Designing a minibinder for pyroglutamyl-peptidase I

The target is pyroglutamyl-peptidase I from Delphacidae.

Target sequence: MFKTSTDLKDDQHSFSGKPKRNVIVTGFGPFKGHPINASWEAVKLLPKFFNDENTNLIIEEIPVTYNAIEERIPKLWEKYDPIVVIHAGVSSLANDLTIERCAKQRGYNRKDIDGEIPCGEACKFGIEEVLHSSVDVLGLCKKMNDMKSNVKTSISTDAGSYACEYIYYTSLCHGQGRCLFVHIPDLGKPYEAEESAQGLSNILKIVLDQLSPNQVIGNSL

Starting binder sequence: GYNDLTPEEFEQFVSDFYAEGGTEGELADFVEERFSVDRLRELKAAIEKSDDAQARKFMRRLRKI

Modelled complex:
Amino acid sequence: MFKTSTDLKDDQHSFSGKPKRNVIVTGFGPFKGHPINASWEAVKLLPKFFNDENTNLIIEEIPVTYNAIEERIPKLWEKYDPIVVIHAGVSSLANDLTIERCAKQRGYNRKDIDGEIPCGEACKFGIEEVLHSSVDVLGLCKKMNDMKSNVKTSISTDAGSYACEYIYYTSLCHGQGRCLFVHIPDLGKPYEAEESAQGLSNILKIVLDQLSPNQVIGNSL
Amino acid sequence: GYNDLTPEEFEQFVSDFYAEGGTEGELADFVEERFSVDRLRELKAAIEKSDDAQARKFMRRLRKI
């Protein structure tokens, strides 16, 4: 039995009052040799390129420390219950936006900017040796590279066993795989911050499309 | 200087560092402090073609934070 038009008027979900879905995108702050971090510069500009009326975009700058990741990331997941989180970090030798497919729990033997290493050289969250994103990374990369855009992507299975991999593993644990990590080249080598921000916006749009119930064709190819 | 090392000399340096008990994190810190980014890009390109799997793995991860 279908509800009447009167029942629909009693619904608290007016078009203008419909709850938005939350998305979080983070970049990293300064570290040795990088007083300006390309990943935060891109993420900081992301709201200029991404404007979806059904999405509440939250951006956050994360210090390059294991402690900041451990304290802030679980709280962000709890506070916003985001449908997906995208973390961005810098890779100075990268020539494209590099999409990381997975993250390892162990191997963190590199000191952060406070001189710290996590206990046991391992992420304290989760139990799996390797966690994978639930995002269709292969389909994402193909769509990005088929676009008429100077910004290209590639896929990596090794996020580097440092802050970037640590934040990725942490979020994969807390979000049941609804997380992606993107390594961004240094500013101007080859992308200016606006180009990287446009690339992140395109990535986010494609990922949200994968999650959309109105996906028509080629779901998760 | 370190920036003058050939790809083969760099591969040997990596091998010696690990043989002496160094960790990957310590090696990354050392290399990032003493090699220019431009030289590291050159070495990465050359080493990607080499038979040295250990050096290739190191270069693929280098300067990812």

Nothing here has been measured: every structure and every effect on binding is a computed prediction.

The first trial mutates the binder's glutamate 24 to lysine. Glu24, in helix 2, only grazes the target's Asn109. The variant is predicted to bind about as tightly as the starting design, which remains the current lead. The lysine merely brushes the target's Lys104 and Ser161, so the position is probably too peripheral for the charge reversal to matter.

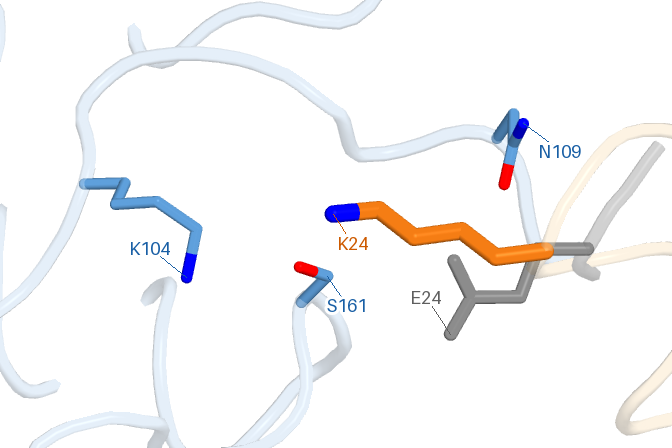
Glutamate 24 to lysine near the target's Lys104, Asn109 and Ser161, with the old side chain in gray, the new one in orange and target residues in blue. Throughout, dashed lines are the polar contacts of just the one model drawn; a bond that most other predictions lack is treated as absent in the text.

Next come leucine 62 to tyrosine and isoleucine 65 to phenylalanine, both in the binder's tail. Leu62 rests on the target's Leu93, while Ile65 nestles among its Phe28, Phe31, Val90, Tyr162 and Cys164. From what the model says, the pair likely diminishes binding. Tyr62 still meets Leu93, but Phe65 loses Phe28, Cys164 and the backbone hydrogen bond to Val90, and helix 2 lets go of the target's Asn109 and Arg110. The ring may fit this hydrophobic pocket poorly, though the tyrosine could share the blame.

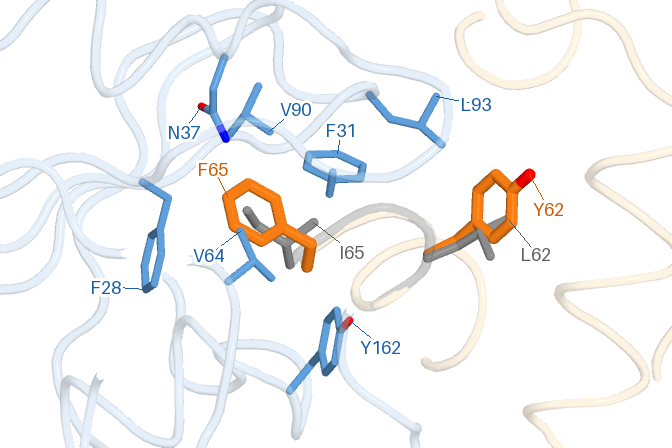
Leucine 62 to tyrosine and isoleucine 65 to phenylalanine, with the target's Phe28, Phe31, Val90, Leu93 and Tyr162.

In helix 4, the third trial changes lysine 57 to phenylalanine and arginine 61 to tyrosine. Lys57 hardly reaches the target's Asp158, whereas Arg61 forms a salt bridge with it, lies against Gly160 and hydrogen-bonds to Ser161. Predicted affinity is sharply reduced. Phe57 finds no stable partner and Tyr61 keeps only Gly160. The lost polar bonds are a plausible cause, and a new salt bridge from the binder's Arg60 to Asp158 does not make up the difference.

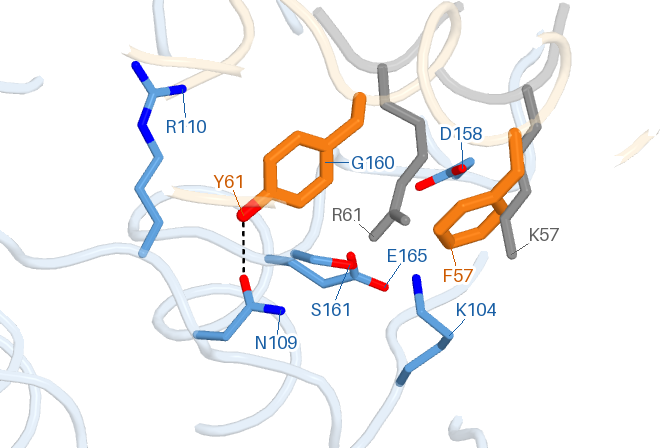
Lysine 57 to phenylalanine and arginine 61 to tyrosine around the target's Asp158, Gly160 and Ser161.

The fourth trial pairs alanine 28 to leucine with methionine 59 to tryptophan. Ala28 sits against the target's Arg110, and Met59 skims its Leu93. Set against the current lead, the computed affinity comes out about even. Each larger side chain makes much the same contact as before, so the added bulk seems to find little to grip.

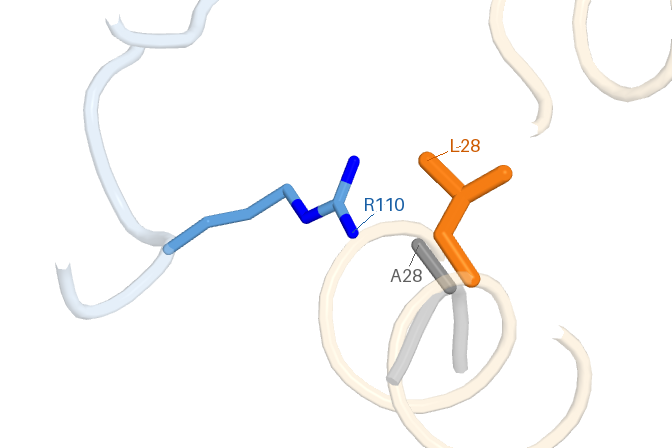
Alanine 28 to leucine beside the target's Arg110.

Glycine 25 to asparagine follows, in helix 2, where the glycine hydrogen-bonds to the target's Asn109 through its backbone. The prediction is that this makes the binder more potent at binding than the current lead. Asn25 bonds to Asn109 with its side chain and leans on the target's Arg110, while the binder's Lys44 and Arg61 gain bonds to the target's backbone. A side chain able to engage this polar loop probably steadies the interface. This variant becomes the current lead.

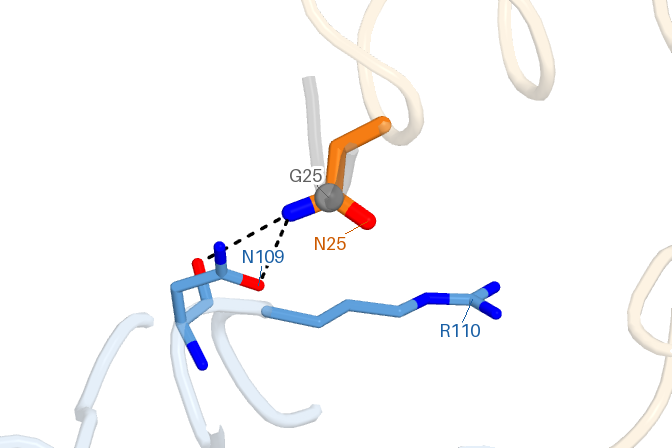
Glycine 25 to asparagine with the target's Asn109 and Arg110.

The sixth trial changes arginine 63 to lysine. This tail residue lies along the target's Ser92 and Leu93, bonding to Ser92 through both backbone and side chain. Under this mutation, the modelled affinity hardly moves, and the current lead stays. Lys63 keeps the packing and the backbone bond, which suggests that the side-chain bond it gives up is dispensable.

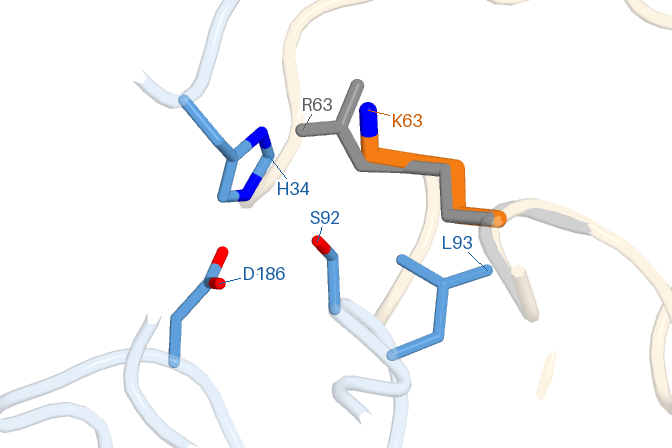
Arginine 63 to lysine beside the target's Ser92 and Leu93.

Then come lysine 57 to histidine and arginine 61 to serine. Lys57 is still at the fringe of the target's Asp158, and Arg61 bonds to Asp158, Gly160 and Ser161. The variant is likely a far looser binder than the current lead. His57 is as marginal as the lysine was, and Ser61 scarcely reaches Asp158 or Gly160. Serine is probably too short for this loop, although the two mutations are not tested apart.

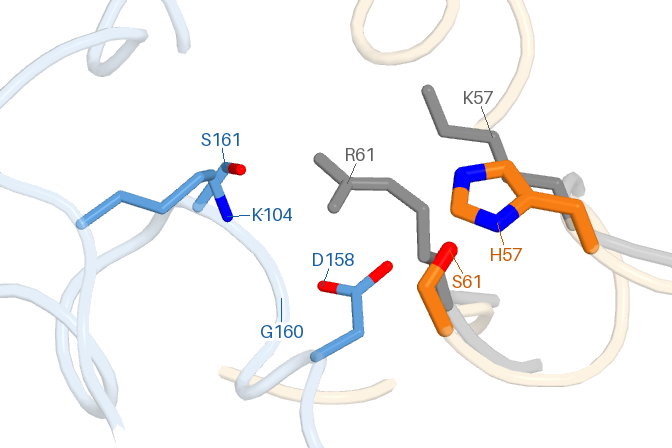
Lysine 57 to histidine and arginine 61 to serine near the target's Asp158, Gly160 and Ser161.

The eighth trial mutates leucine 40 to arginine in helix 3, where the leucine presses against the target's Leu93. According to the model, this greatly weakens binding. The variant cannot be placed reliably on the target, so its contacts are unknown. A charged group may be costly in a leucine-to-leucine contact, or it may unsettle the binder's own helices.

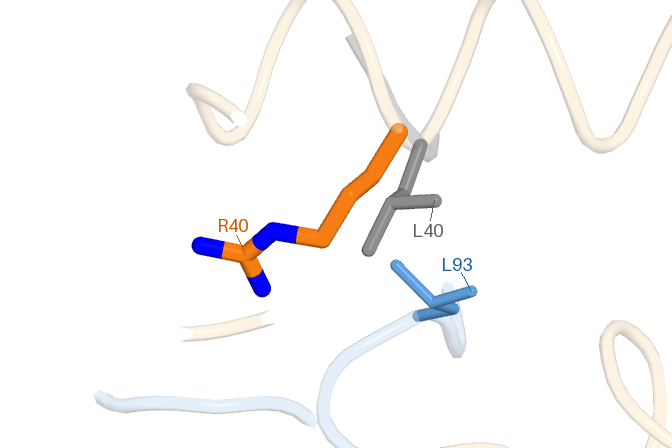
Leucine 40 to arginine at the target's Leu93.

Next door, arginine 41 goes to glutamine. In the current lead, Arg41 hydrogen-bonds to the backbone of the target's Ser92 and lies against its Lys189. Expected affinity is reduced. Gln41 settles on the target's Leu93 instead, and the binder's Asp38 loses its salt bridge to Lys189. Arginine's long reach and hydrogen-bond donors seem to help hold helix 3 in place.

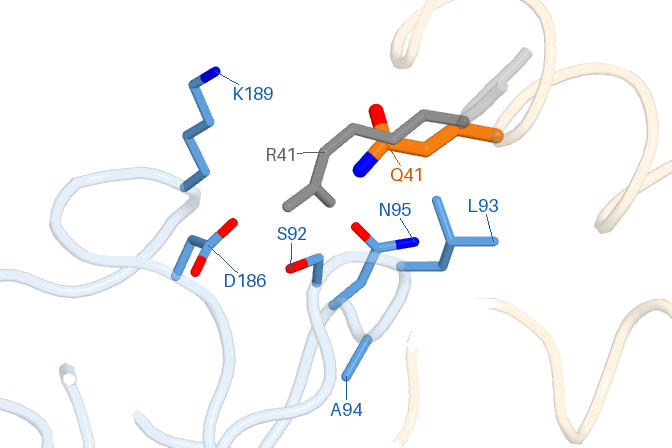
Arginine 41 to glutamine among the target's Ser92, Leu93, Asp186 and Lys189.

The tenth trial combines lysine 64 to methionine with isoleucine 65 to tryptophan. Lys64 forms a salt bridge with the target's Glu100 and hydrogen-bonds to its Ser156 and the Asp158 backbone, while Ile65 occupies the hydrophobic pocket. The variant's predicted affinity comes out behind the current lead's. Met64 touches the target's Ser91 and His183 but makes none of those polar bonds. Trp65 loses the target's Phe28, Tyr162 and Cys164, along with backbone bonds to Ala163 and Cys164. Either the missing charge or the oversized ring could be responsible.

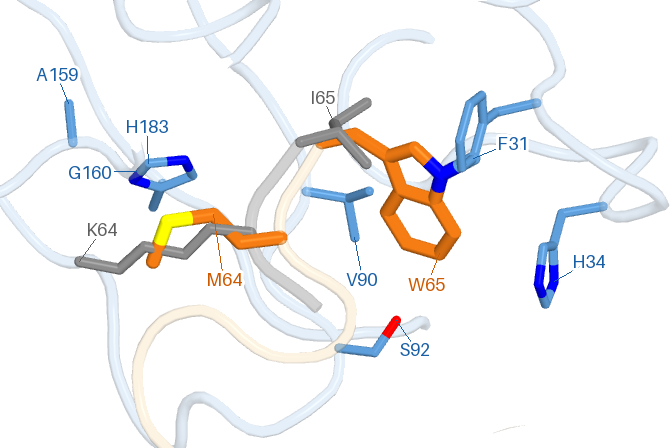
Lysine 64 to methionine and isoleucine 65 to tryptophan, with the target's Phe31, His34, Val90 and His183.

Asparagine 25 to leucine is then tried with arginine 61 to tyrosine. Asn25 engages the target's Asn109 and Arg110, and Arg61 the loop from Asp158 to Ser161. In the model, the pair leaves the binder much less potent at binding, with no dependable position on the target. Disturbing both polar sites may be too much, and Tyr61 has now appeared in two poorly scoring variants, though never alone.

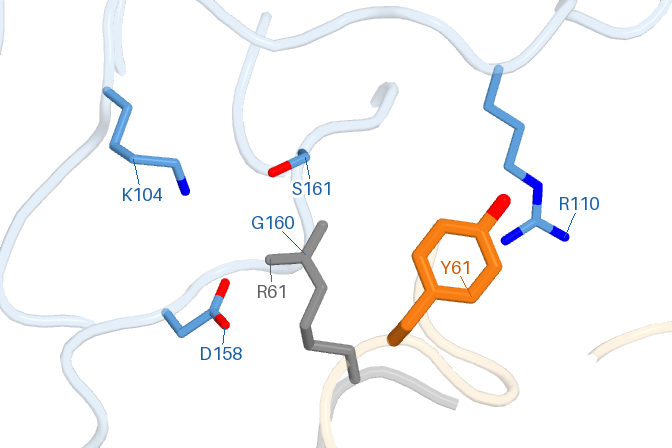
Arginine 61 to tyrosine near the target's Asp158, Gly160 and Ser161.

The twelfth trial takes asparagine 25 to tryptophan, again at the contact with the target's Asn109 and Arg110. The computed affinity stays about where it is, as does the current lead. Trp25 still hydrogen-bonds to Asn109 and rests against both residues. The site apparently accepts a large side chain that preserves these interactions.

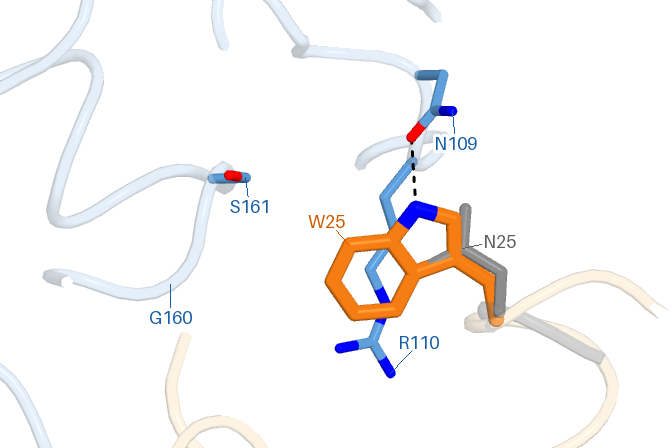
Asparagine 25 to tryptophan against the target's Asn109 and Arg110.

Back in helix 3, aspartate 38 to tyrosine accompanies arginine 41 to glutamate. Asp38 pairs with the target's Lys189, and Arg41 bonds to its Ser92 backbone. This binder is predicted to be much looser than the current lead, and the model cannot settle on a bound arrangement. Tyrosine cannot form the salt bridge, and glutamate may be repelled by the target's nearby Asp186, but neither explanation is isolated.

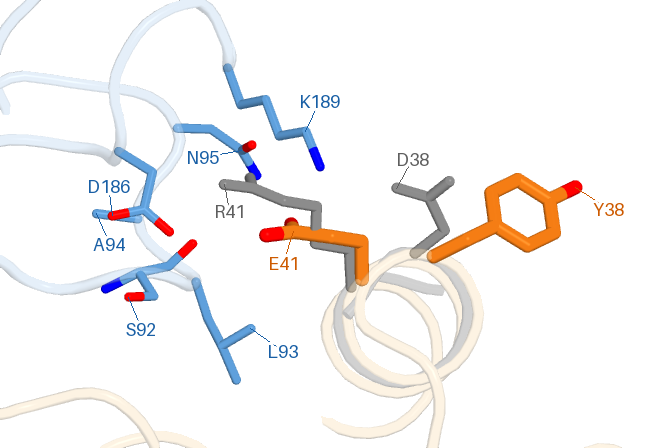
Aspartate 38 to tyrosine and arginine 41 to glutamate, laid onto the earlier design's pose near the target's Ser92, Asp186 and Lys189.

The fourteenth trial changes arginine 61 to histidine. Besides bonding to the target's Asp158, Gly160 and Ser161, the arginine sits close to its positively charged Lys104. The model suggests that this mutation enhances binding. His61 hydrogen-bonds to Asp158 and fits against Gly160, while the binder's Lys57 now makes a salt bridge with Asp158. Histidine probably keeps the useful bond while easing repulsion from Lys104, whereas tyrosine and serine made no such bond. This variant becomes the current lead.

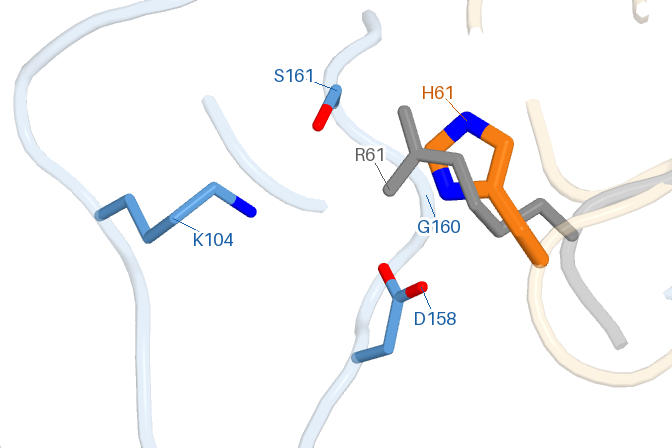
Arginine 61 to histidine with the target's Lys104, Asp158, Gly160 and Ser161.

Next are arginine 60 to valine and arginine 63 to methionine. Arg60 has only a glancing contact with the target's Asp158, and Arg63 runs along its Ser92 and Leu93. Predicted affinity is improved. Val60 stays at the margin, and Met63 keeps the packing and the backbone bond to Ser92. Methionine may suit Leu93, but the contacts do not explain the gain or assign it to either mutation. Both carry forward into the current lead.

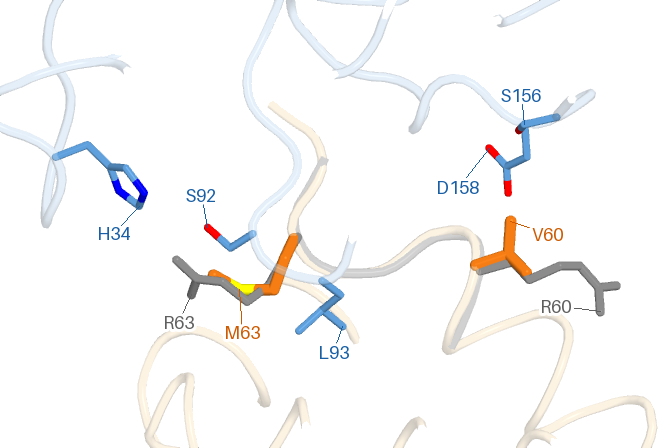
Arginine 60 to valine and arginine 63 to methionine near the target's Ser92, Leu93, Ser156 and Asp158.

The sixteenth trial tests histidine 61 to methionine with methionine 63 to isoleucine. His61 holds the target's loop from Asp158 to Ser161, and Met63 lies on its Ser92 and Leu93. The modelled affinity comes out far behind the current lead's. Met61 moves over to the target's Arg110, Ile63 no longer packs against Ser92, and the binder's Asn25 loses Asn109. Without a side-chain bond to Asp158 the binder may slip, though the branched isoleucine could also contribute.

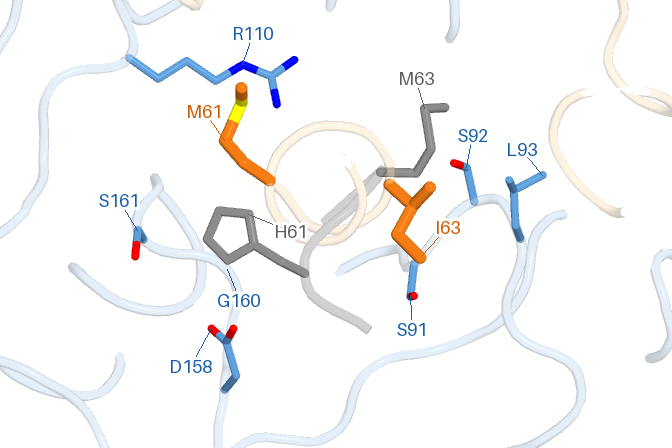
Histidine 61 to methionine and methionine 63 to isoleucine, with the target's Ser92, Leu93, Arg110, Asp158 and Gly160.

The best design overall comes from the fifteenth trial and carries glycine 25 to asparagine, arginine 60 to valine, arginine 61 to histidine and arginine 63 to methionine. It is predicted to bind far better than the starting design, with a confidently modelled interface.

Final binder sequence: GYNDLTPEEFEQFVSDFYAEGGTENELADFVEERFSVDRLRELKAAIEKSDDAQARKFMVHLMKI

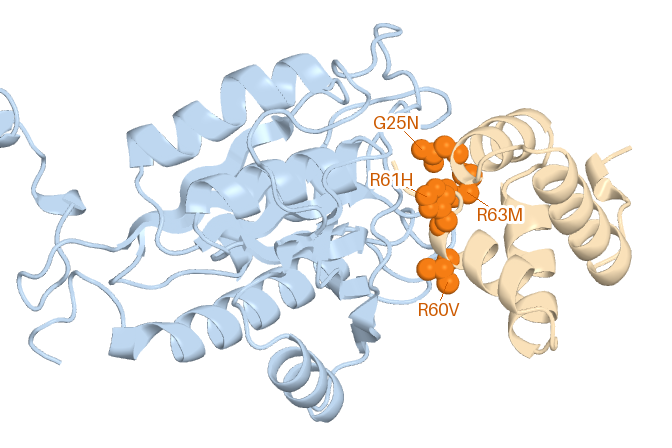
The final complex, with the target in pale blue, the binder in pale orange and the side chains that differ from the start as orange spheres.

For this target, the predictions favor a binder tail with Ile65 in the hydrophobic pocket and Lys64 paired with the target's Glu100, though both were changed only alongside another residue. Binder position 61 does best with histidine bonding to the target's Asp158, and position 25 with asparagine or tryptophan engaging its Asn109 and Arg110. Around the target's Ser92 and Leu93, they favor the binder's Leu40 and Met63 for packing and Arg41 for a bond to the backbone, with Asp38 reaching the target's Lys189. Binder positions 24, 28 and 59 look tolerant, and 60 accepts valine. The predictions argue against arginine at 40 and glutamine or glutamate at 41 and, less directly, against aromatic rings at 65, methionine at 64, and tyrosine, serine or methionine at 61.